Client: My target is a Rieske (2Fe-2S) protein from a Planctomycetota bacterium: MPLVRLCSIEEAPAPGKGAHFDVGDGPGIALFNVNGEFRAVEDNCPHMHAPLHDAICARGVITCLWHGWQFDLKTGVSLMSDRIRVKIYDVRLEGNAVFVDVPVSV

My starting design is a 93-residue minibinder: MTPFQRLVRRIEEILAEARRRGARAELIYAEDDVAMAVVRLPNGKTVFVNALREDGKHRIFASTVDAQGNASRMRNFGRDVARLAAYVDRAMQ

Co-folded model of the target and the binder:
């Protein structure tokens, strides 16, 4: 069970903003600040692989800047179809740092 | 021409009308299952239009990003191209 440290709380994105963090060899993690609560998704839009870390974030929904696809940050589910999803990660605050729980792929 | 391709053609007519009114509008991508369009309006708003065919059903979605970068929640228009046209027209105002 790997918790991965992303940043200190001071380095974390401001409310309404996102930031990219490299994790392993994949597309990385986009961390968003939703009114003081952190949400984490894979930094990869499922269509055309657009980055999500700079998506517009409002009211718990992100809007991809390439084609305007929208995802609920709590569930990772697209507003267009429940078959379109982004991977989400559990976020933990430990001390002065932000961690995500990155399950081992099989 | 499939029914989805006919729907996309109707969307292209909306893009053409938007262009006549000063917008920069593009059909970015179109295949049998997915179409994506962007309409950049002179007032600084951007309208995203996405069409999806899933399980034989055709749905049109649109959202607007205003000049300040605030995004509206994506709306589902089903196959109602007239409602989409009205939405784009309203965004131009």

What does the site look like?

Consultant: The binder's strands and loops cover several target loops and the strands beside them. One patch of the target holds H47, M48 and the stretch from L65 to W69. Another holds L79, M80, S81 and R83, while I56, T63 and Q70 meet a binder loop. All structures and binding effects here are computed, not measured.

Client: Let's call the best design so far the template. What does N50Y/D55S do to it?

Consultant: It is predicted to weaken binding. Binder N50, on strand 3, hydrogen-bonds to target W69 and the H67 backbone and rests against M80. Binder D55, in a loop, forms a salt bridge with target R83. The candidate has no reliable docked model, so losing either set of interactions is only a possible cause.

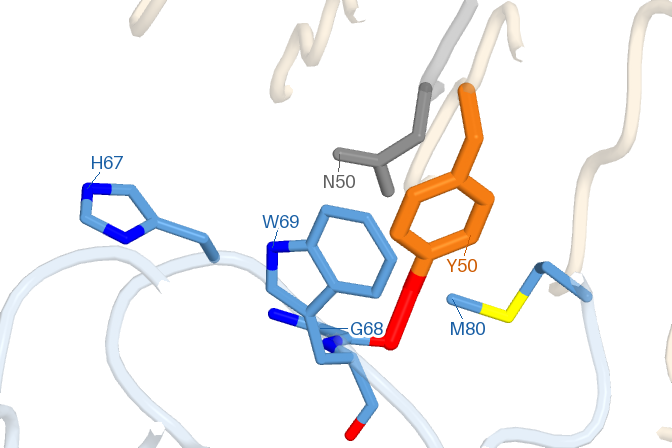
N50Y near target H67, W69 and M80, with the old side chain gray, the new one orange and target residues blue. Only one of the repeated predictions is pictured each time, with dashes for its possible hydrogen bonds; the description keeps to bonds found in a majority of the models.

Client: How about R73W?

Consultant: Predicted binding is weaker. Binder R73 sits in a loop and lies against target L79. Tryptophan's placement is uncertain, but its rigid ring may fit less easily there than arginine's flexible chain.

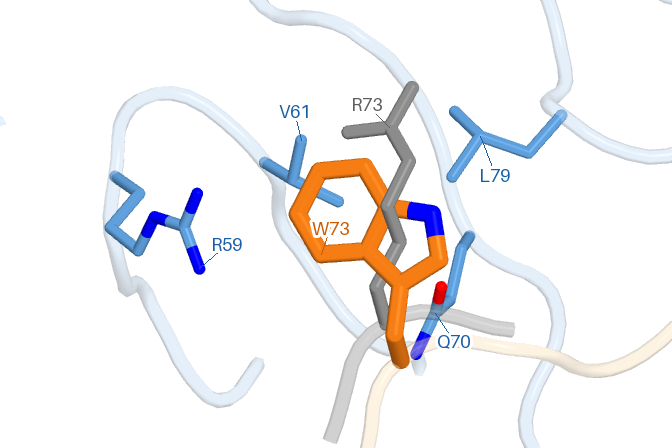
R73W beside target R59, V61, Q70 and L79.

Client: And N50Y/R73E?

Consultant: This candidate is predicted to bind more weakly. It replaces the binder's hydrogen-bonding amide at 50 with a bulky ring and reverses the charge beside target L79. No dependable pose emerges, and the two effects cannot be separated.

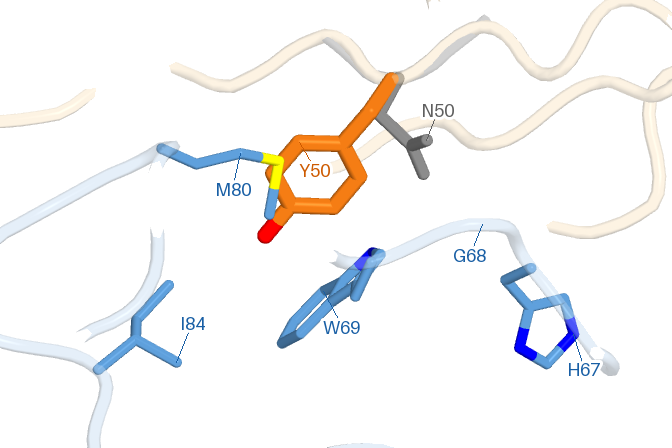
N50Y laid onto the template's pose, near target H67, W69 and M80.

Client: What happens with M36N?

Consultant: It is predicted to strengthen binding greatly, and the candidate becomes the template. On binder strand 2, methionine leans against target H47 and H67. Asparagine keeps the H67 contact and adds a hydrogen bond to its backbone. Binder Y29 also gains contact with target M48, and binder L52 with target M80. A smaller, polar side chain probably lets the surfaces settle together.

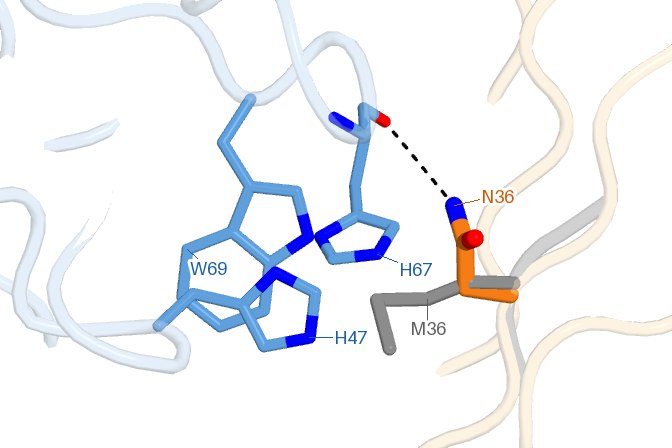
M36N among target H47, H67 and W69.

Client: With N36 in place, what about F48Y?

Consultant: That is expected to reduce affinity. Binder F48, on strand 3, covers target H67 and G68. Tyrosine retains both contacts and adds a hydrogen bond to the target's L65 backbone, so the contacts don't explain the decline.

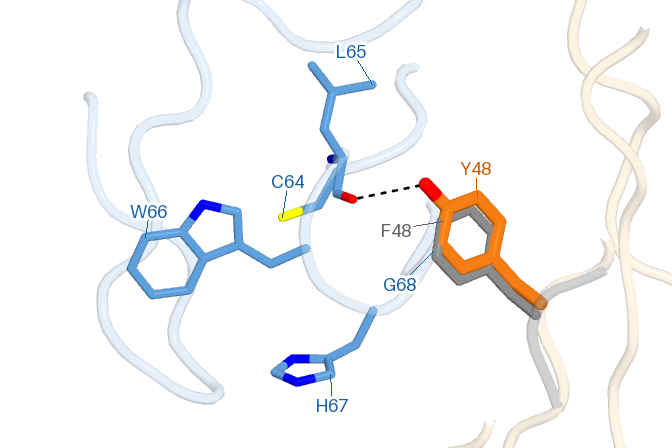
F48Y along target C64 through G68.

Client: How does F48K/F61M fare?

Consultant: Predicted binding is much weaker. The binder loses both the ring over target H67 and G68 and the strand 4 ring, F61, against target M80. The new arrangement is uncertain, but flexible chains, one of them charged, may be poor substitutes for flat, nonpolar surfaces.

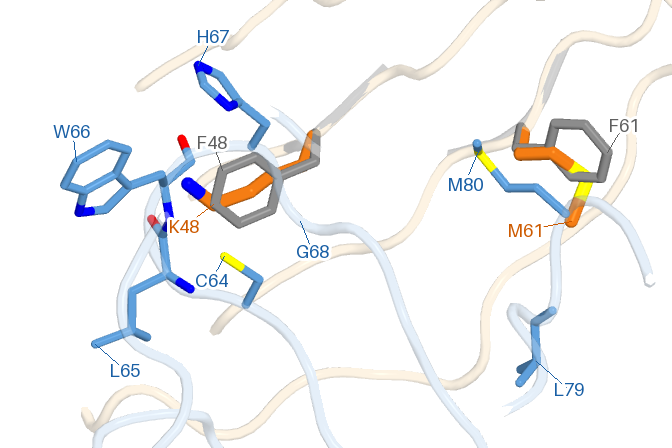
F48K/F61M overlaid on the template's pose, near target H67, G68 and M80.

Client: And F48L/F61Y at the same positions?

Consultant: It is predicted to bind far more weakly, with no trustworthy pose. Leucine offers target H67 less surface, and tyrosine brings a hydroxyl to the ring that meets nonpolar target M80. Either could be responsible, although both substitutions look conservative.

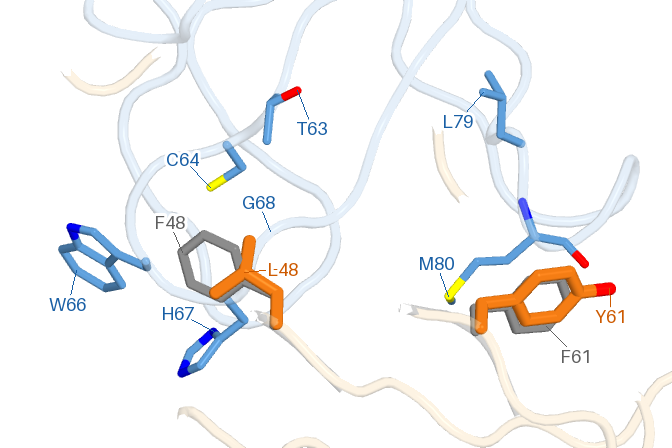
F48L/F61Y overlaid on the template's pose, near target H67, G68 and M80.

Client: What does F61Q/G69I do?

Consultant: It is expected to reduce affinity sharply. Polar glutamine replaces the ring against target M80, and branched isoleucine replaces a binder loop glycine that only grazes target I56. Lost packing and crowding are both plausible, but the complex is too uncertain to tell.

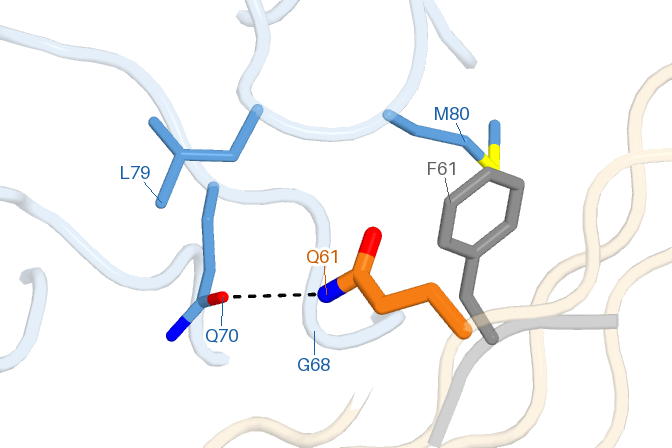
F61Q near target G68, Q70, L79 and M80.

Client: What about E54D/R73E?

Consultant: That pair is predicted to weaken binding greatly. Binder E54, on strand 3, hydrogen-bonds to target S81 and lies along R83. Aspartate keeps the charge but may lack the reach, while glutamate at 73 may cover target L79 less well. Without a reliable pose, both remain inferences.

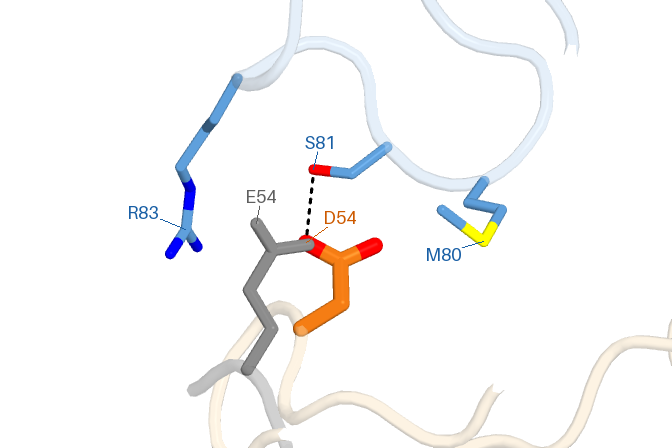
E54D beside target M80, S81 and R83.

Client: And F61S/A71I?

Consultant: Predicted binding is far weaker, and the binder's placement is unresolved. Serine removes most of the side chain that meets target M80. Binder A71, in a loop, already fits against target I56 and T63, so isoleucine may overfill that space.

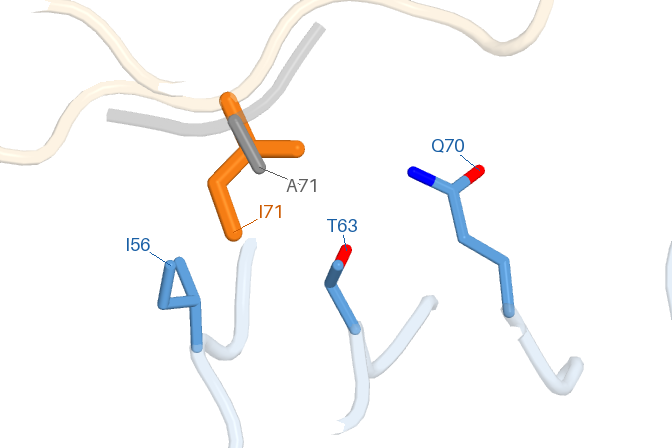
A71I laid onto the template's pose, by target I56, T63 and Q70.

Client: How does D55E/R73K compare with the template?

Consultant: It is predicted to bind much more weakly. Binder E55 keeps the salt bridge to target R83, and binder K73 still touches target L79. Elsewhere, binder L52 loses contact with target M80, which hints at a shift but hardly accounts for so large a drop.

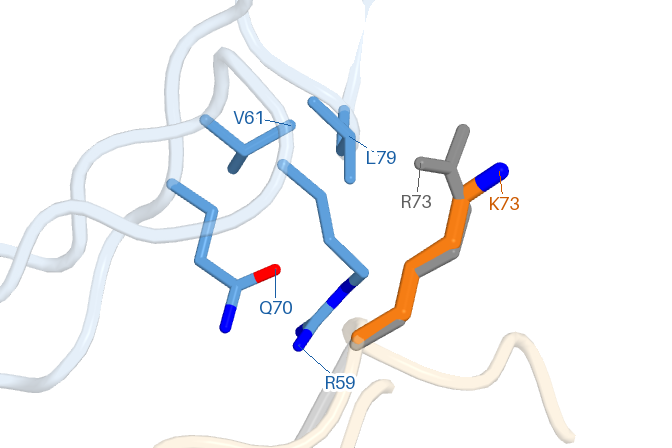
R73K near target R59, V61, Q70 and L79.

Client: What does G69A do alone?

Consultant: Predicted binding is essentially unchanged. Alanine, like glycine, only brushes target I56, so the extra methyl seems to add little. The template still carries just M36N.

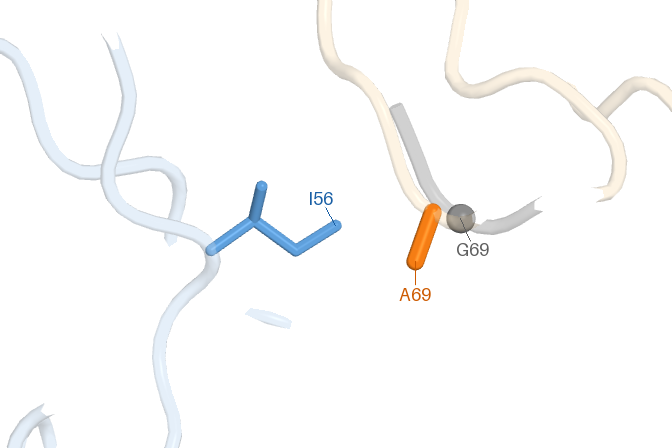
G69A next to target I56.

Client: What about N36S/F48Y?

Consultant: It is expected to enhance affinity, and both mutations enter the template. Binder S36 still touches target H67 but gives up the backbone hydrogen bond. Binder Y48 bonds to the target's L65 backbone and contacts L65, H67 and G68, while binder N50 gains packing against target W69. Since F48Y is unfavorable with N36, the smaller serine may give tyrosine room to settle. Serine could also supply the gain itself, as no candidate isolates it.

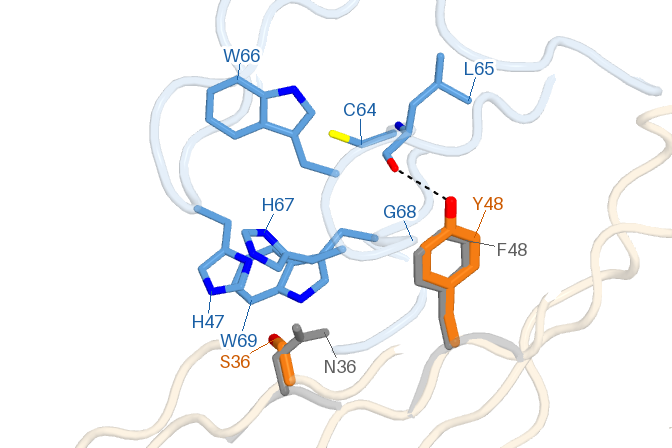
N36S/F48Y with target H47 and C64 through W69.

Client: How does E54L/R73E do on that template?

Consultant: It is predicted to weaken binding severely, leaving no dependable pose. Leucine cannot make glutamate's hydrogen bond to target S81 or complement the charge of R83. Each candidate containing R73E fares worse, but always with a second mutation that could be to blame.

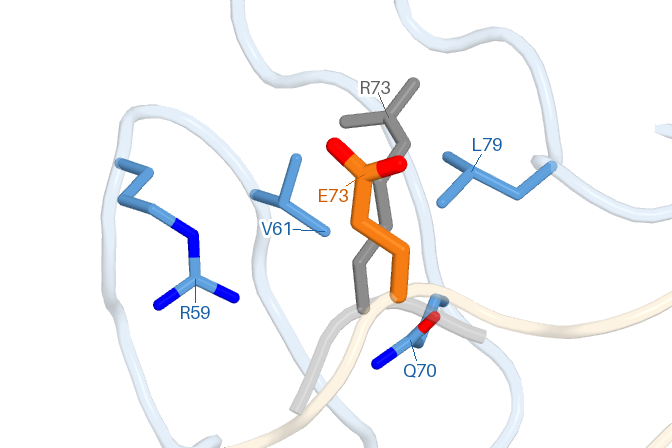
R73E beside target R59, V61, Q70 and L79.

Client: And Y29R/G69A?

Consultant: This candidate is predicted to bind more tightly and becomes the template. Binder loop residue Y29 lies against target H47 and M48, whereas arginine finds no lasting partner, and binder A69 still only skims target I56. Elsewhere, binder S36 gains a hydrogen bond to target H47 and binder V38 reaches target H67, though N50 loses its packing on target W69. Removing the ring may free H47 to meet the serine. G69A's neutrality points to Y29R, although that comparison uses an earlier template.

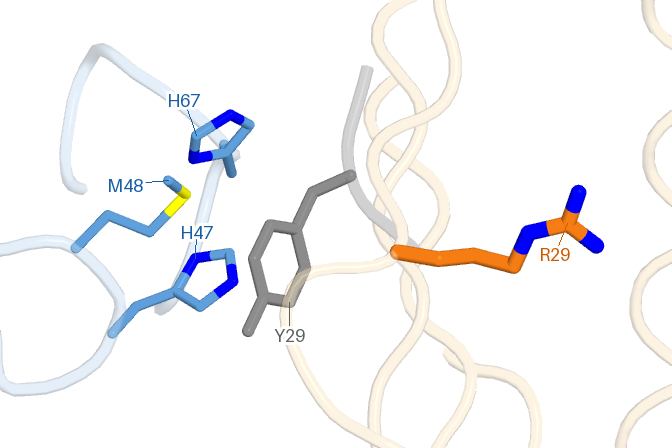
Y29R near target H47, M48 and H67.

Client: What happens with I28V/S63R?

Consultant: Predicted binding is much weaker. Binder I28, on strand 1, nestles against target M48 and H67, while binder S63, on strand 4, scarcely reaches target G68 and Q70. Valine may leave a gap, or arginine may crowd the interface, but no reliable structure distinguishes these possibilities.

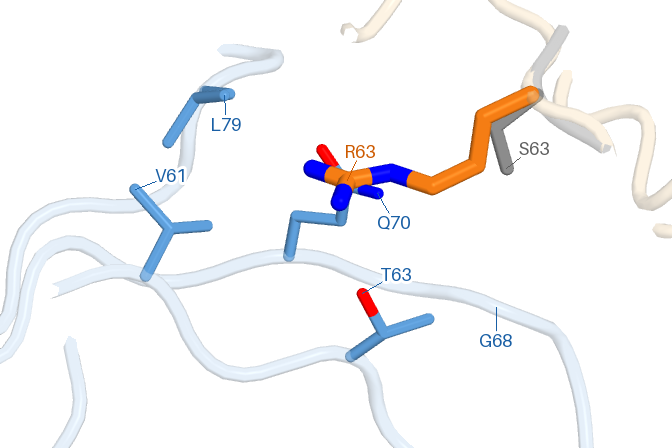
S63R laid onto the template's pose, near target T63, G68 and Q70.

Client: And S36M/A69G?

Consultant: It is expected to reduce affinity greatly, so the template stands. Methionine contacts target H47, H67 and W69 but forfeits serine's hydrogen bond to H47. Binder V34 and V38 also lose their contacts with target W69 and H67, respectively. Position 69 grazes target I56 either way, so bulk at 36 is the likelier cause.

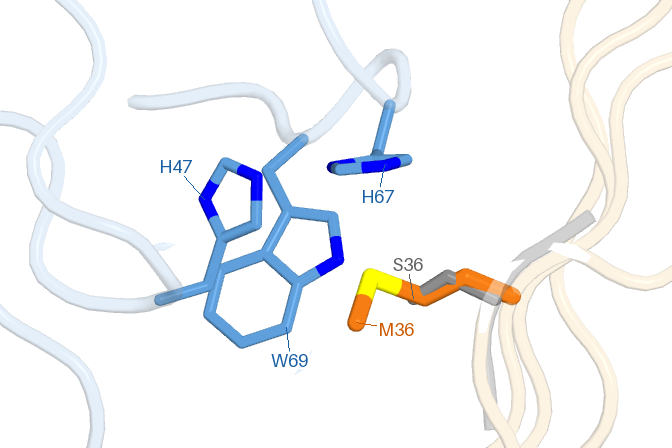
S36M among target H47, H67 and W69.

Client: Which design comes out best overall?

Consultant: The one carrying Y29R/M36S/F48Y/G69A, which is predicted to bind far more tightly than the start and has a confidently modelled interface: MTPFQRLVRRIEEILAEARRRGARAELIRAEDDVASAVVRLPNGKTVYVNALREDGKHRIFASTVDAQANASRMRNFGRDVARLAAYVDRAMQ

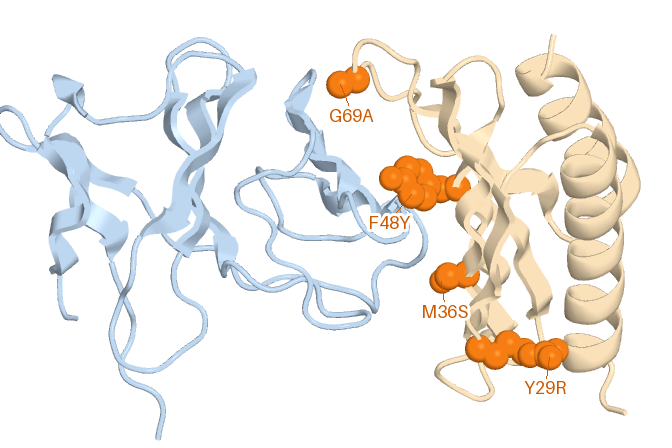
The final complex, with the target pale blue, the binder pale orange and side chains that differ from the start as orange spheres.

Client: What does this target want from a binder?

Consultant: The predictions favor a small, polar residue at binder position 36 that can hydrogen-bond near target H47 and H67. At 48 they favor an aromatic ring over target H67 and G68, with tyrosine reaching the L65 backbone, though it helps only in combination with S36 among these candidates. Binder position 29 need not touch the target, and 69 accepts glycine or alanine.

The favored design also keeps binder I28 against target M48, N50 bonded to target H67 and W69, and nonpolar L52 and F61 on target M80. Acidic binder E54 and D55 meet target R83, binder R73 covers target L79, and the backbone at binder 72 and 74 bonds to target Q70.

The predictions argue against methionine at 36, tryptophan at 73, and tyrosine at 48 alongside N36. They also discourage replacing binder I28, N50, E54, D55 or F61, or adding bulk at 63 or 71, although that evidence comes entirely from paired mutations.